Researcher: The site on this YdhG-like domain-containing protein sets an exposed tryptophan and small hydrophobic patches among lysines, arginines and aspartates. A binder has to cover the greasy parts without stranding the charges. Ours is a 72-residue minibinder.

The target sequence is MTMNRNSEVDAFMETVGHPQKEAVEYLRAVILEAEPELTEQVKWNAPSFCRDGTDRITFQLKSRDVQLIFHRGVAVKDDAATFSFEDPSGLLKWRTADRGLVTFKDLDDIKAHEEAFVGLVGRWVRA

The starting binder is QETPEEQANFMAALIRDSFIDLEEAIQKAEKALKEGDKKGTEEYLDKVLNIIDFIKQNVEEFIKHVRKYLSQ

Structure prediction before any mutation:
Amino acid sequence: MTMNRNSEVDAFMETVGHPQKEAVEYLRAVILEAEPELTEQVKWNAPSFCRDGTDRITFQLKSRDVQLIFHRGVAVKDDAATFSFEDPSGLLKWRTADRGLVTFKDLDDIKAHEEAFVGLVGRWVRA
Amino acid sequence: QETPEEQANFMAALIRDSFIDLEEAIQKAEKALKEGDKKGTEEYLDKVLNIIDFIKQNVEEFIKHVRKYLSQ
């Protein structure tokens, strides 16, 4: 059990009926193990991962795919339009300059890209 | 701390993103249907339904946050 795991998120996930719940839980564990400084909470009806009090990565559980929003929290940043982040993995599909979506089809897709994803998470939460 | 207004604005942005996805999925379903691609058509129709469900959930959260803001 990692020190950044939150029992309230565990309890929430027990109630979740997502068709790929096993894949969601696998990816949640990958994120928490890769980045011990992240904390987690339930927000927007999904697990959300925080650094320094700001949500940075949030599951979207209403899609059949396994999806994550990479973002900089709810407050619009002064540099949002000019923010730049290089993603050599190609996993991010950008919605704005500082908000993007990562989508995995299933658990096999997650495992196939796990190393690149872990690298992406580390770079993102420090950006 | 995050305000209800900031949370509502964030939810509005996610909703707008989802409408872009919905329009694209409908266009792809139309293209697949026109091309006689039965399997592809069904896949995009299923995606349309999933996106609608997601939009509904995000709209419900948006309304919740707006109402909280208005009650302050």

Modeller: Every structure and binding effect here is computed, so however believable, none is a measurement. Each step is compared with the reference, the best design so far.

Researcher: What does E2R do, in the binder's N-terminal loop?

Modeller: It is predicted to bind far more weakly. E2 forms a salt bridge with target K43 and rests on V74, though it lies near the like-charged D55. With arginine, no reliable binding arrangement emerges, so repulsion from K43 is only a guess.

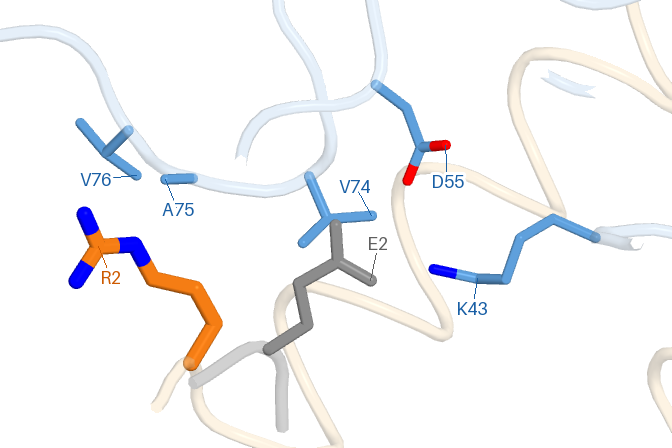
E2R is shown near target K43, D55 and V74, with the old side chain gray, the new one orange and target residues blue. In every panel, a dashed line is a polar contact in that particular model; the text goes by what most predictions agree on, which may be fewer bonds.

Researcher: And Q57E, in helix 2?

Modeller: Predicted affinity is about the same. Both side chains lie against target K62, and glutamate adds a salt bridge. Exposed ion pairs often barely repay the cost of shedding water, which may apply here.

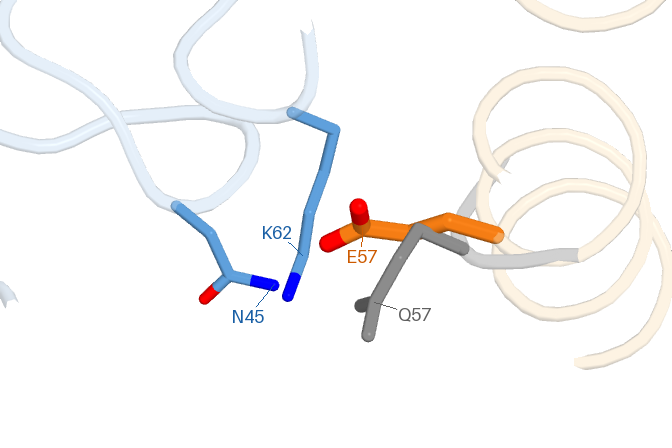
Q57E is shown with target N45 and K62.

Researcher: What about N50Q, in the same helix?

Modeller: It is computed to be roughly neutral. The longer amide leans on target R64 as asparagine does. Binder K47 gains a salt bridge with target D65, without evident benefit.

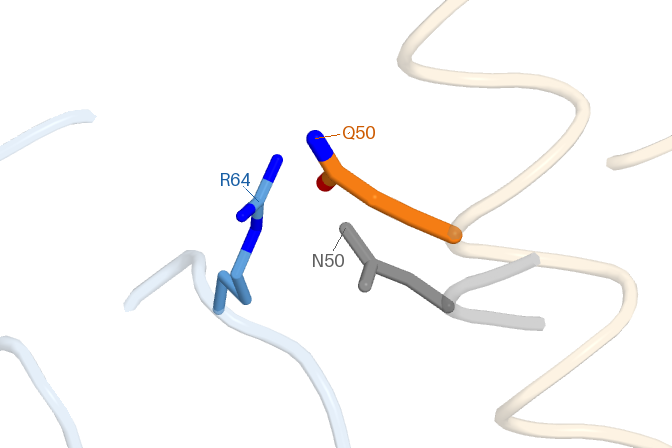
N50Q is shown with target R64.

Researcher: How does E6Y fare, in helix 1?

Modeller: It is expected to reduce affinity. E6 sits against target V74 and A75, whereas tyrosine meets G73 and V74. Binder F54 also gains contact with target S63. The ring may fit this loop less well in this design.

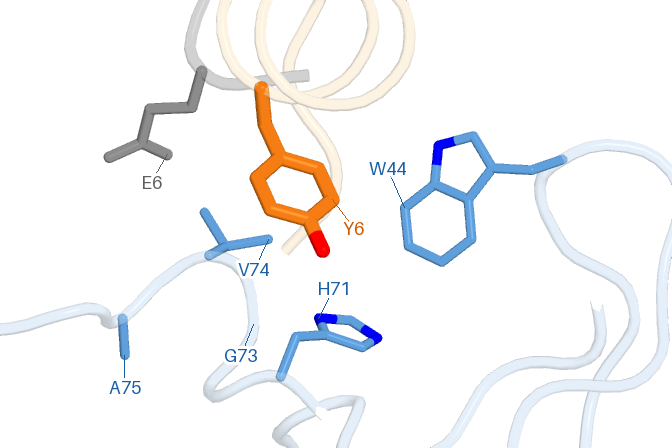
E6Y is shown with target G73, V74 and A75.

Researcher: And I20E, further along helix 1?

Modeller: Predicted affinity hardly moves. Isoleucine has no consistent target contact, and glutamate only grazes target R95, probably too little for the opposite charges to matter.

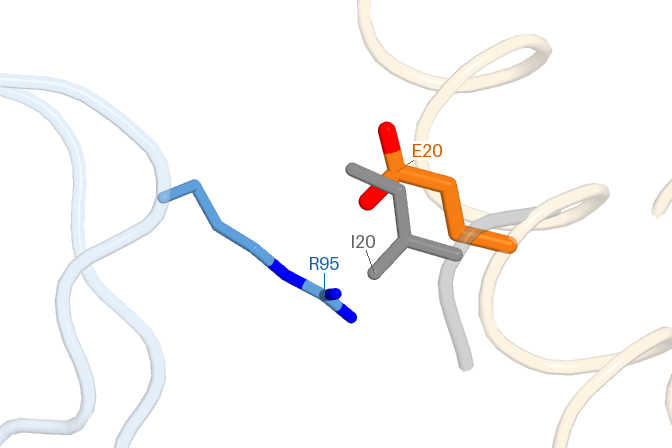
I20E is shown with target R95.

Researcher: What happens with M11T, also in helix 1?

Modeller: The design is predicted to bind more weakly. Methionine lies against target W44, which threonine scarcely reaches. A long, flexible, nonpolar side chain seems better suited to covering that indole ring.

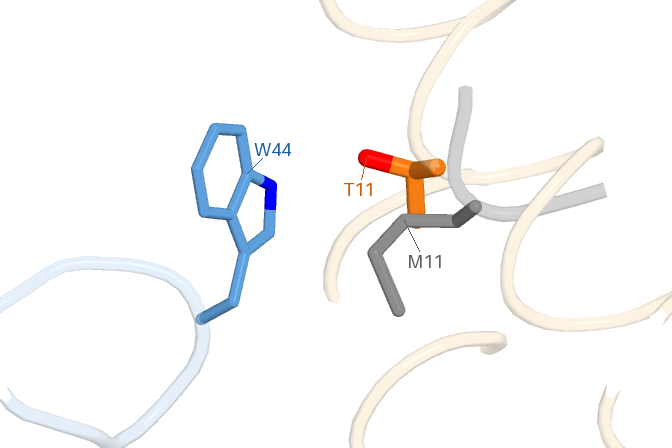
M11T is shown with target W44.

Researcher: What about E6L?

Modeller: No real change in affinity is expected. Leucine touches target V74 and A75 just as glutamate does, suggesting that this contact does not need the charge. The reference is still the starting design.

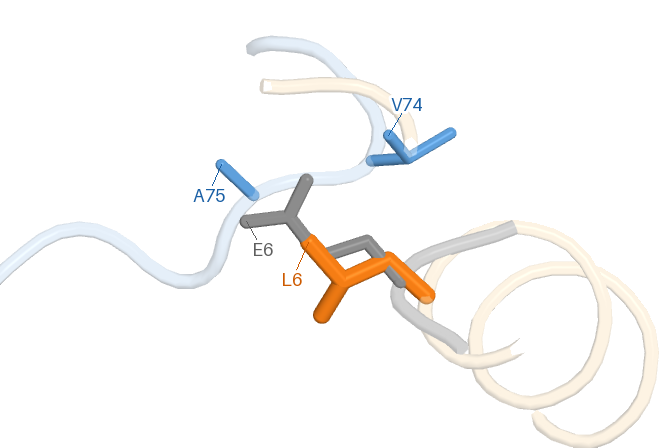
E6L is shown with target V74 and A75.

Researcher: And F54Q, in helix 2?

Modeller: It is predicted to bind more tightly and becomes the reference. Phenylalanine lies against target Q60 and K62, while glutamine sits against K62 and S63. Binder I20 now meets target R95, N58 meets K62, and E61 meets W44. A slimmer, polar side chain may suit this polar loop and let the helices settle closer.

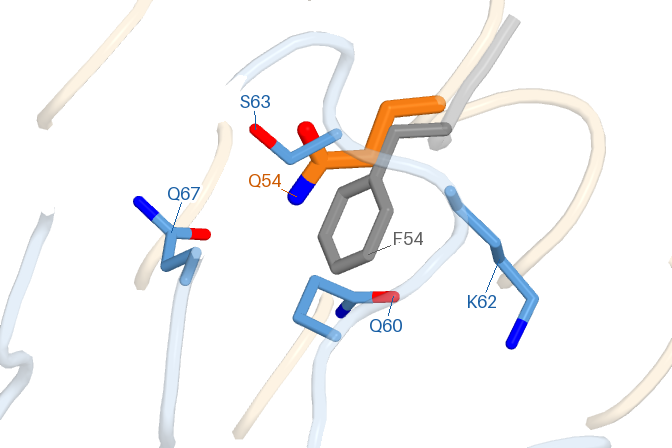
F54Q is shown with target Q60, K62 and S63.

Researcher: What does E2R do on this reference?

Modeller: Predicted affinity is lower. Arginine keeps the contact with target V74 but loses the K43 salt bridge, and binder E61 leaves W44. Pairing with K43 apparently matters more than relieving the repulsion from D55.

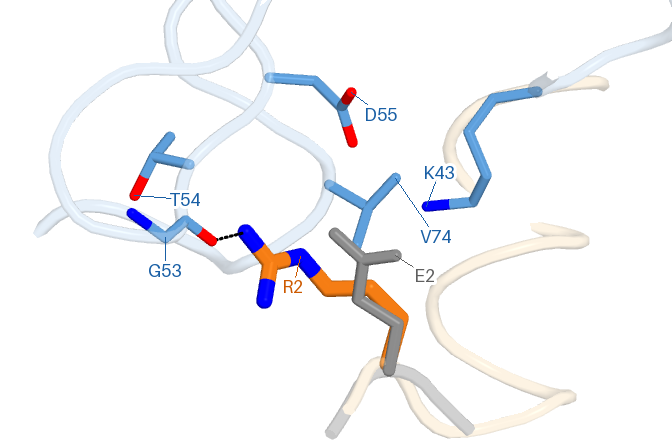
E2R is shown with target K43, D55 and V74.

Researcher: And E6Y in this setting?

Modeller: Here it is computed to be about neutral. Glutamate now touches only target V74, while tyrosine reaches W44, G73 and V74 and hydrogen-bonds to D55. Binder Q7 gains a backbone hydrogen bond with W44 and F10 meets I69, but E2 moves away from V74 and D55. These shifts may cancel, and the effect of tyrosine seems to depend on the surrounding design.

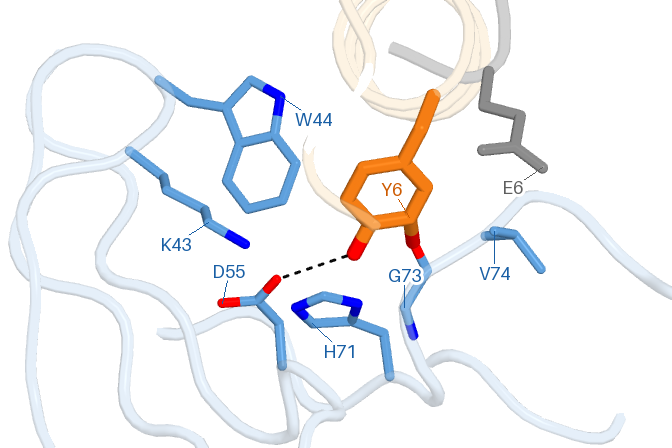
E6Y is shown with target W44, D55, G73 and V74.

Researcher: What about D17A, in helix 1?

Modeller: The edit is computed to be unfavorable. Alanine still touches target R95 but cannot keep aspartate's salt bridge with R99. That points to a need for negative charge beside these arginines.

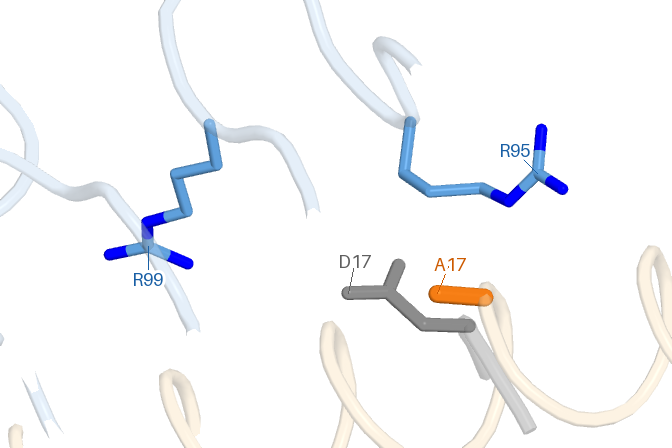
D17A is shown with target R95 and R99.

Researcher: And F10A, in the same helix?

Modeller: Predicted affinity is much lower. Phenylalanine nestles among target W44, H71 and V74. Alanine still touches W44 and V74 but loses H71, and binder E61 leaves W44. A methyl group probably leaves much of the ring's space empty.

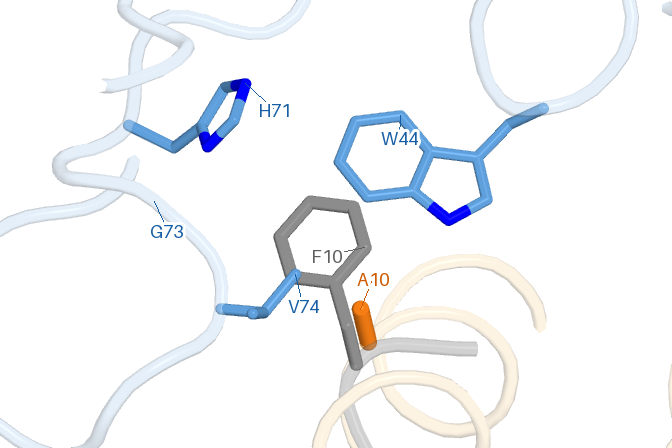
F10A is shown with target W44, H71 and V74.

Researcher: How does N50V fare?

Modeller: It is expected to reduce affinity. Valine still lies against target R64, but binder I20 loses contact with R95, and E61 loses a hydrogen bond to N45. As glutamine is tolerated in the starting design, the trouble may be valine's branching or lack of a polar group.

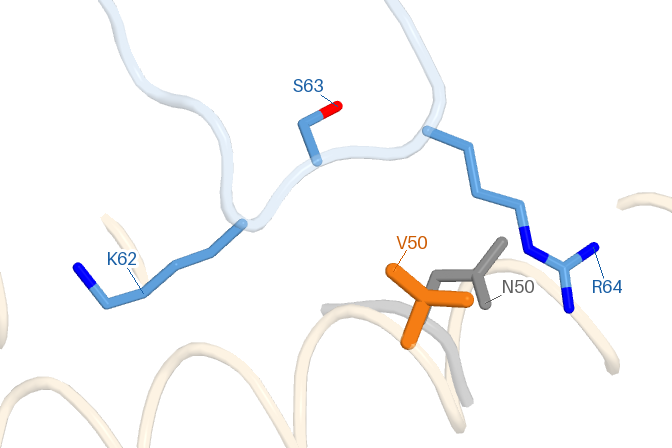
N50V is shown with target K62, S63 and R64.

Researcher: And N50D?

Modeller: This is expected to enhance affinity, and it joins F54Q in the reference. Where asparagine simply rests on target R64, aspartate forms a salt bridge with it, hydrogen-bonds to its backbone and touches S63. Binder D46 also pairs with R64 and D53 meets K62, although E6 leaves V74, I20 leaves R95 and Q54 leaves S63. A short carboxylate plausibly suits both the loop's backbone and its positive charge.

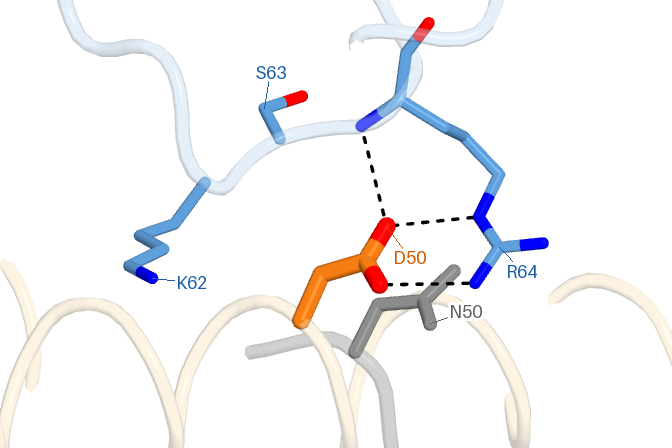
N50D is shown with target K62, S63 and R64.

Researcher: What about N58Q+H65F, both in helix 2?

Modeller: The pair is predicted to bind more tightly and is carried forward. N58 only brushes target Q60, whereas the longer glutamine hydrogen-bonds to it and lies against K62. Binder position 65 has no lasting target contact with either side chain. Elsewhere, binder E6 regains V74, Q7 settles on W44 and D21 pairs with K93, while F10 loses G73 and D46 loses R64. Glutamine's reach is a possible explanation, but neither edit appears alone, so neither can be given the credit.

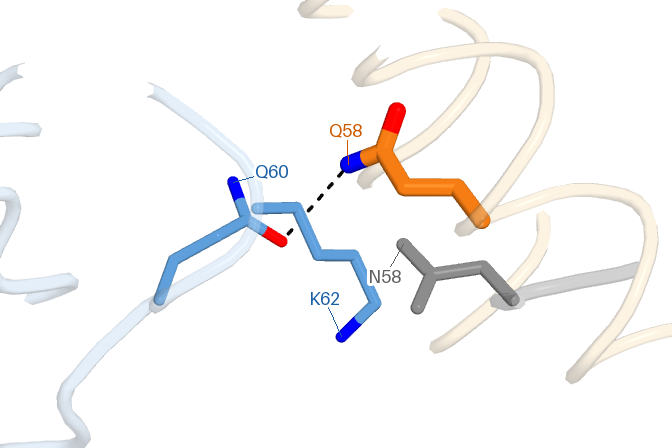
N58Q, from N58Q+H65F, is shown with target Q60 and K62.

Researcher: What does A13W do, in helix 1?

Modeller: It lowers predicted affinity. Alanine hardly reaches target R99, while tryptophan presses on T96 and R99. Binder D17 trades its R99 salt bridge for a salt bridge and backbone hydrogen bond with R95. Q54 regains S63, but Q7 loses its hold on W44. The bulky ring may displace better interactions than it supplies.

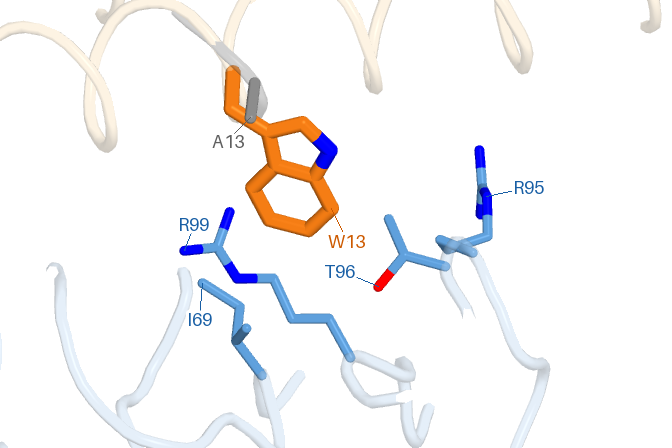
A13W is shown with target R95, T96 and R99.

Researcher: And Q7Y, in the same helix?

Modeller: It is computed to be unfavorable. Glutamine rests on target W44 and hydrogen-bonds to it. Tyrosine does both, and adds contact with K43 and a hydrogen bond to the W44 backbone. However, binder M11 loses W44, a cost that would fit the M11T result.

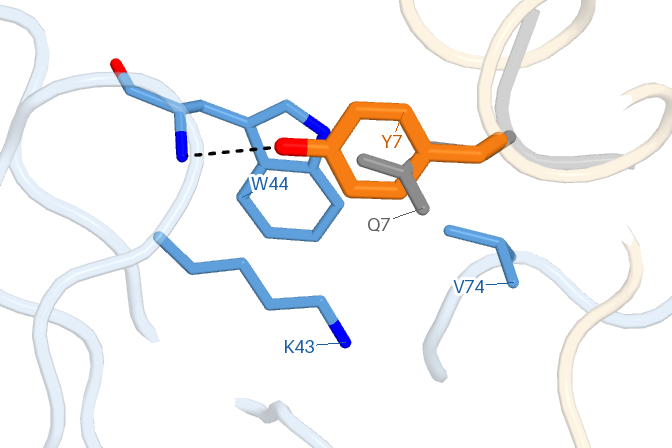
Q7Y is shown with target K43, W44 and V74.

Researcher: Which design comes out best overall?

Modeller: The one carrying N50D+F54Q+N58Q+H65F. It is predicted to bind far more tightly than the start, with a confidently modelled interface.

Its sequence is QETPEEQANFMAALIRDSFIDLEEAIQKAEKALKEGDKKGTEEYLDKVLDIIDQIKQQVEEFIKFVRKYLSQ

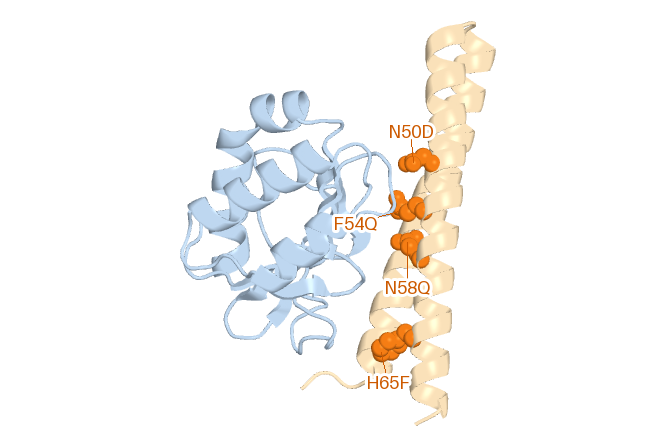
The whole final complex is shown with the target pale blue, the binder pale orange and side chains that differ from the start as orange spheres.

Researcher: So what does this target want from a binder?

Modeller: On helix 1, the predictions favor an aromatic ring at binder position 10, among target W44, H71 and V74, and a long nonpolar side chain at 11, with Q7 alongside on W44. They favor acids at 2 and 17, facing target K43 and R99. Binder L14 covers target I69, D21 pairs with K93 and R95, and E24 with K93, though no step tests these positions.

On helix 2, they favor polar side chains along the target's Q60 to R64 stretch: aspartate at binder position 50, glutamine at 54, and glutamine at 58 together with F65. In the final model, D50 holds S63 and the R64 backbone through hydrogen bonds, without the earlier salt bridge, and E61 engages target N45 and K62.

The predictions argue against arginine at 2, shrinking 10 or 11, alanine at 17, valine at 50, and large rings at 7 or 13. Extra acids at 20 or 57 bring no predicted gain, nor does leucine or tyrosine at 6.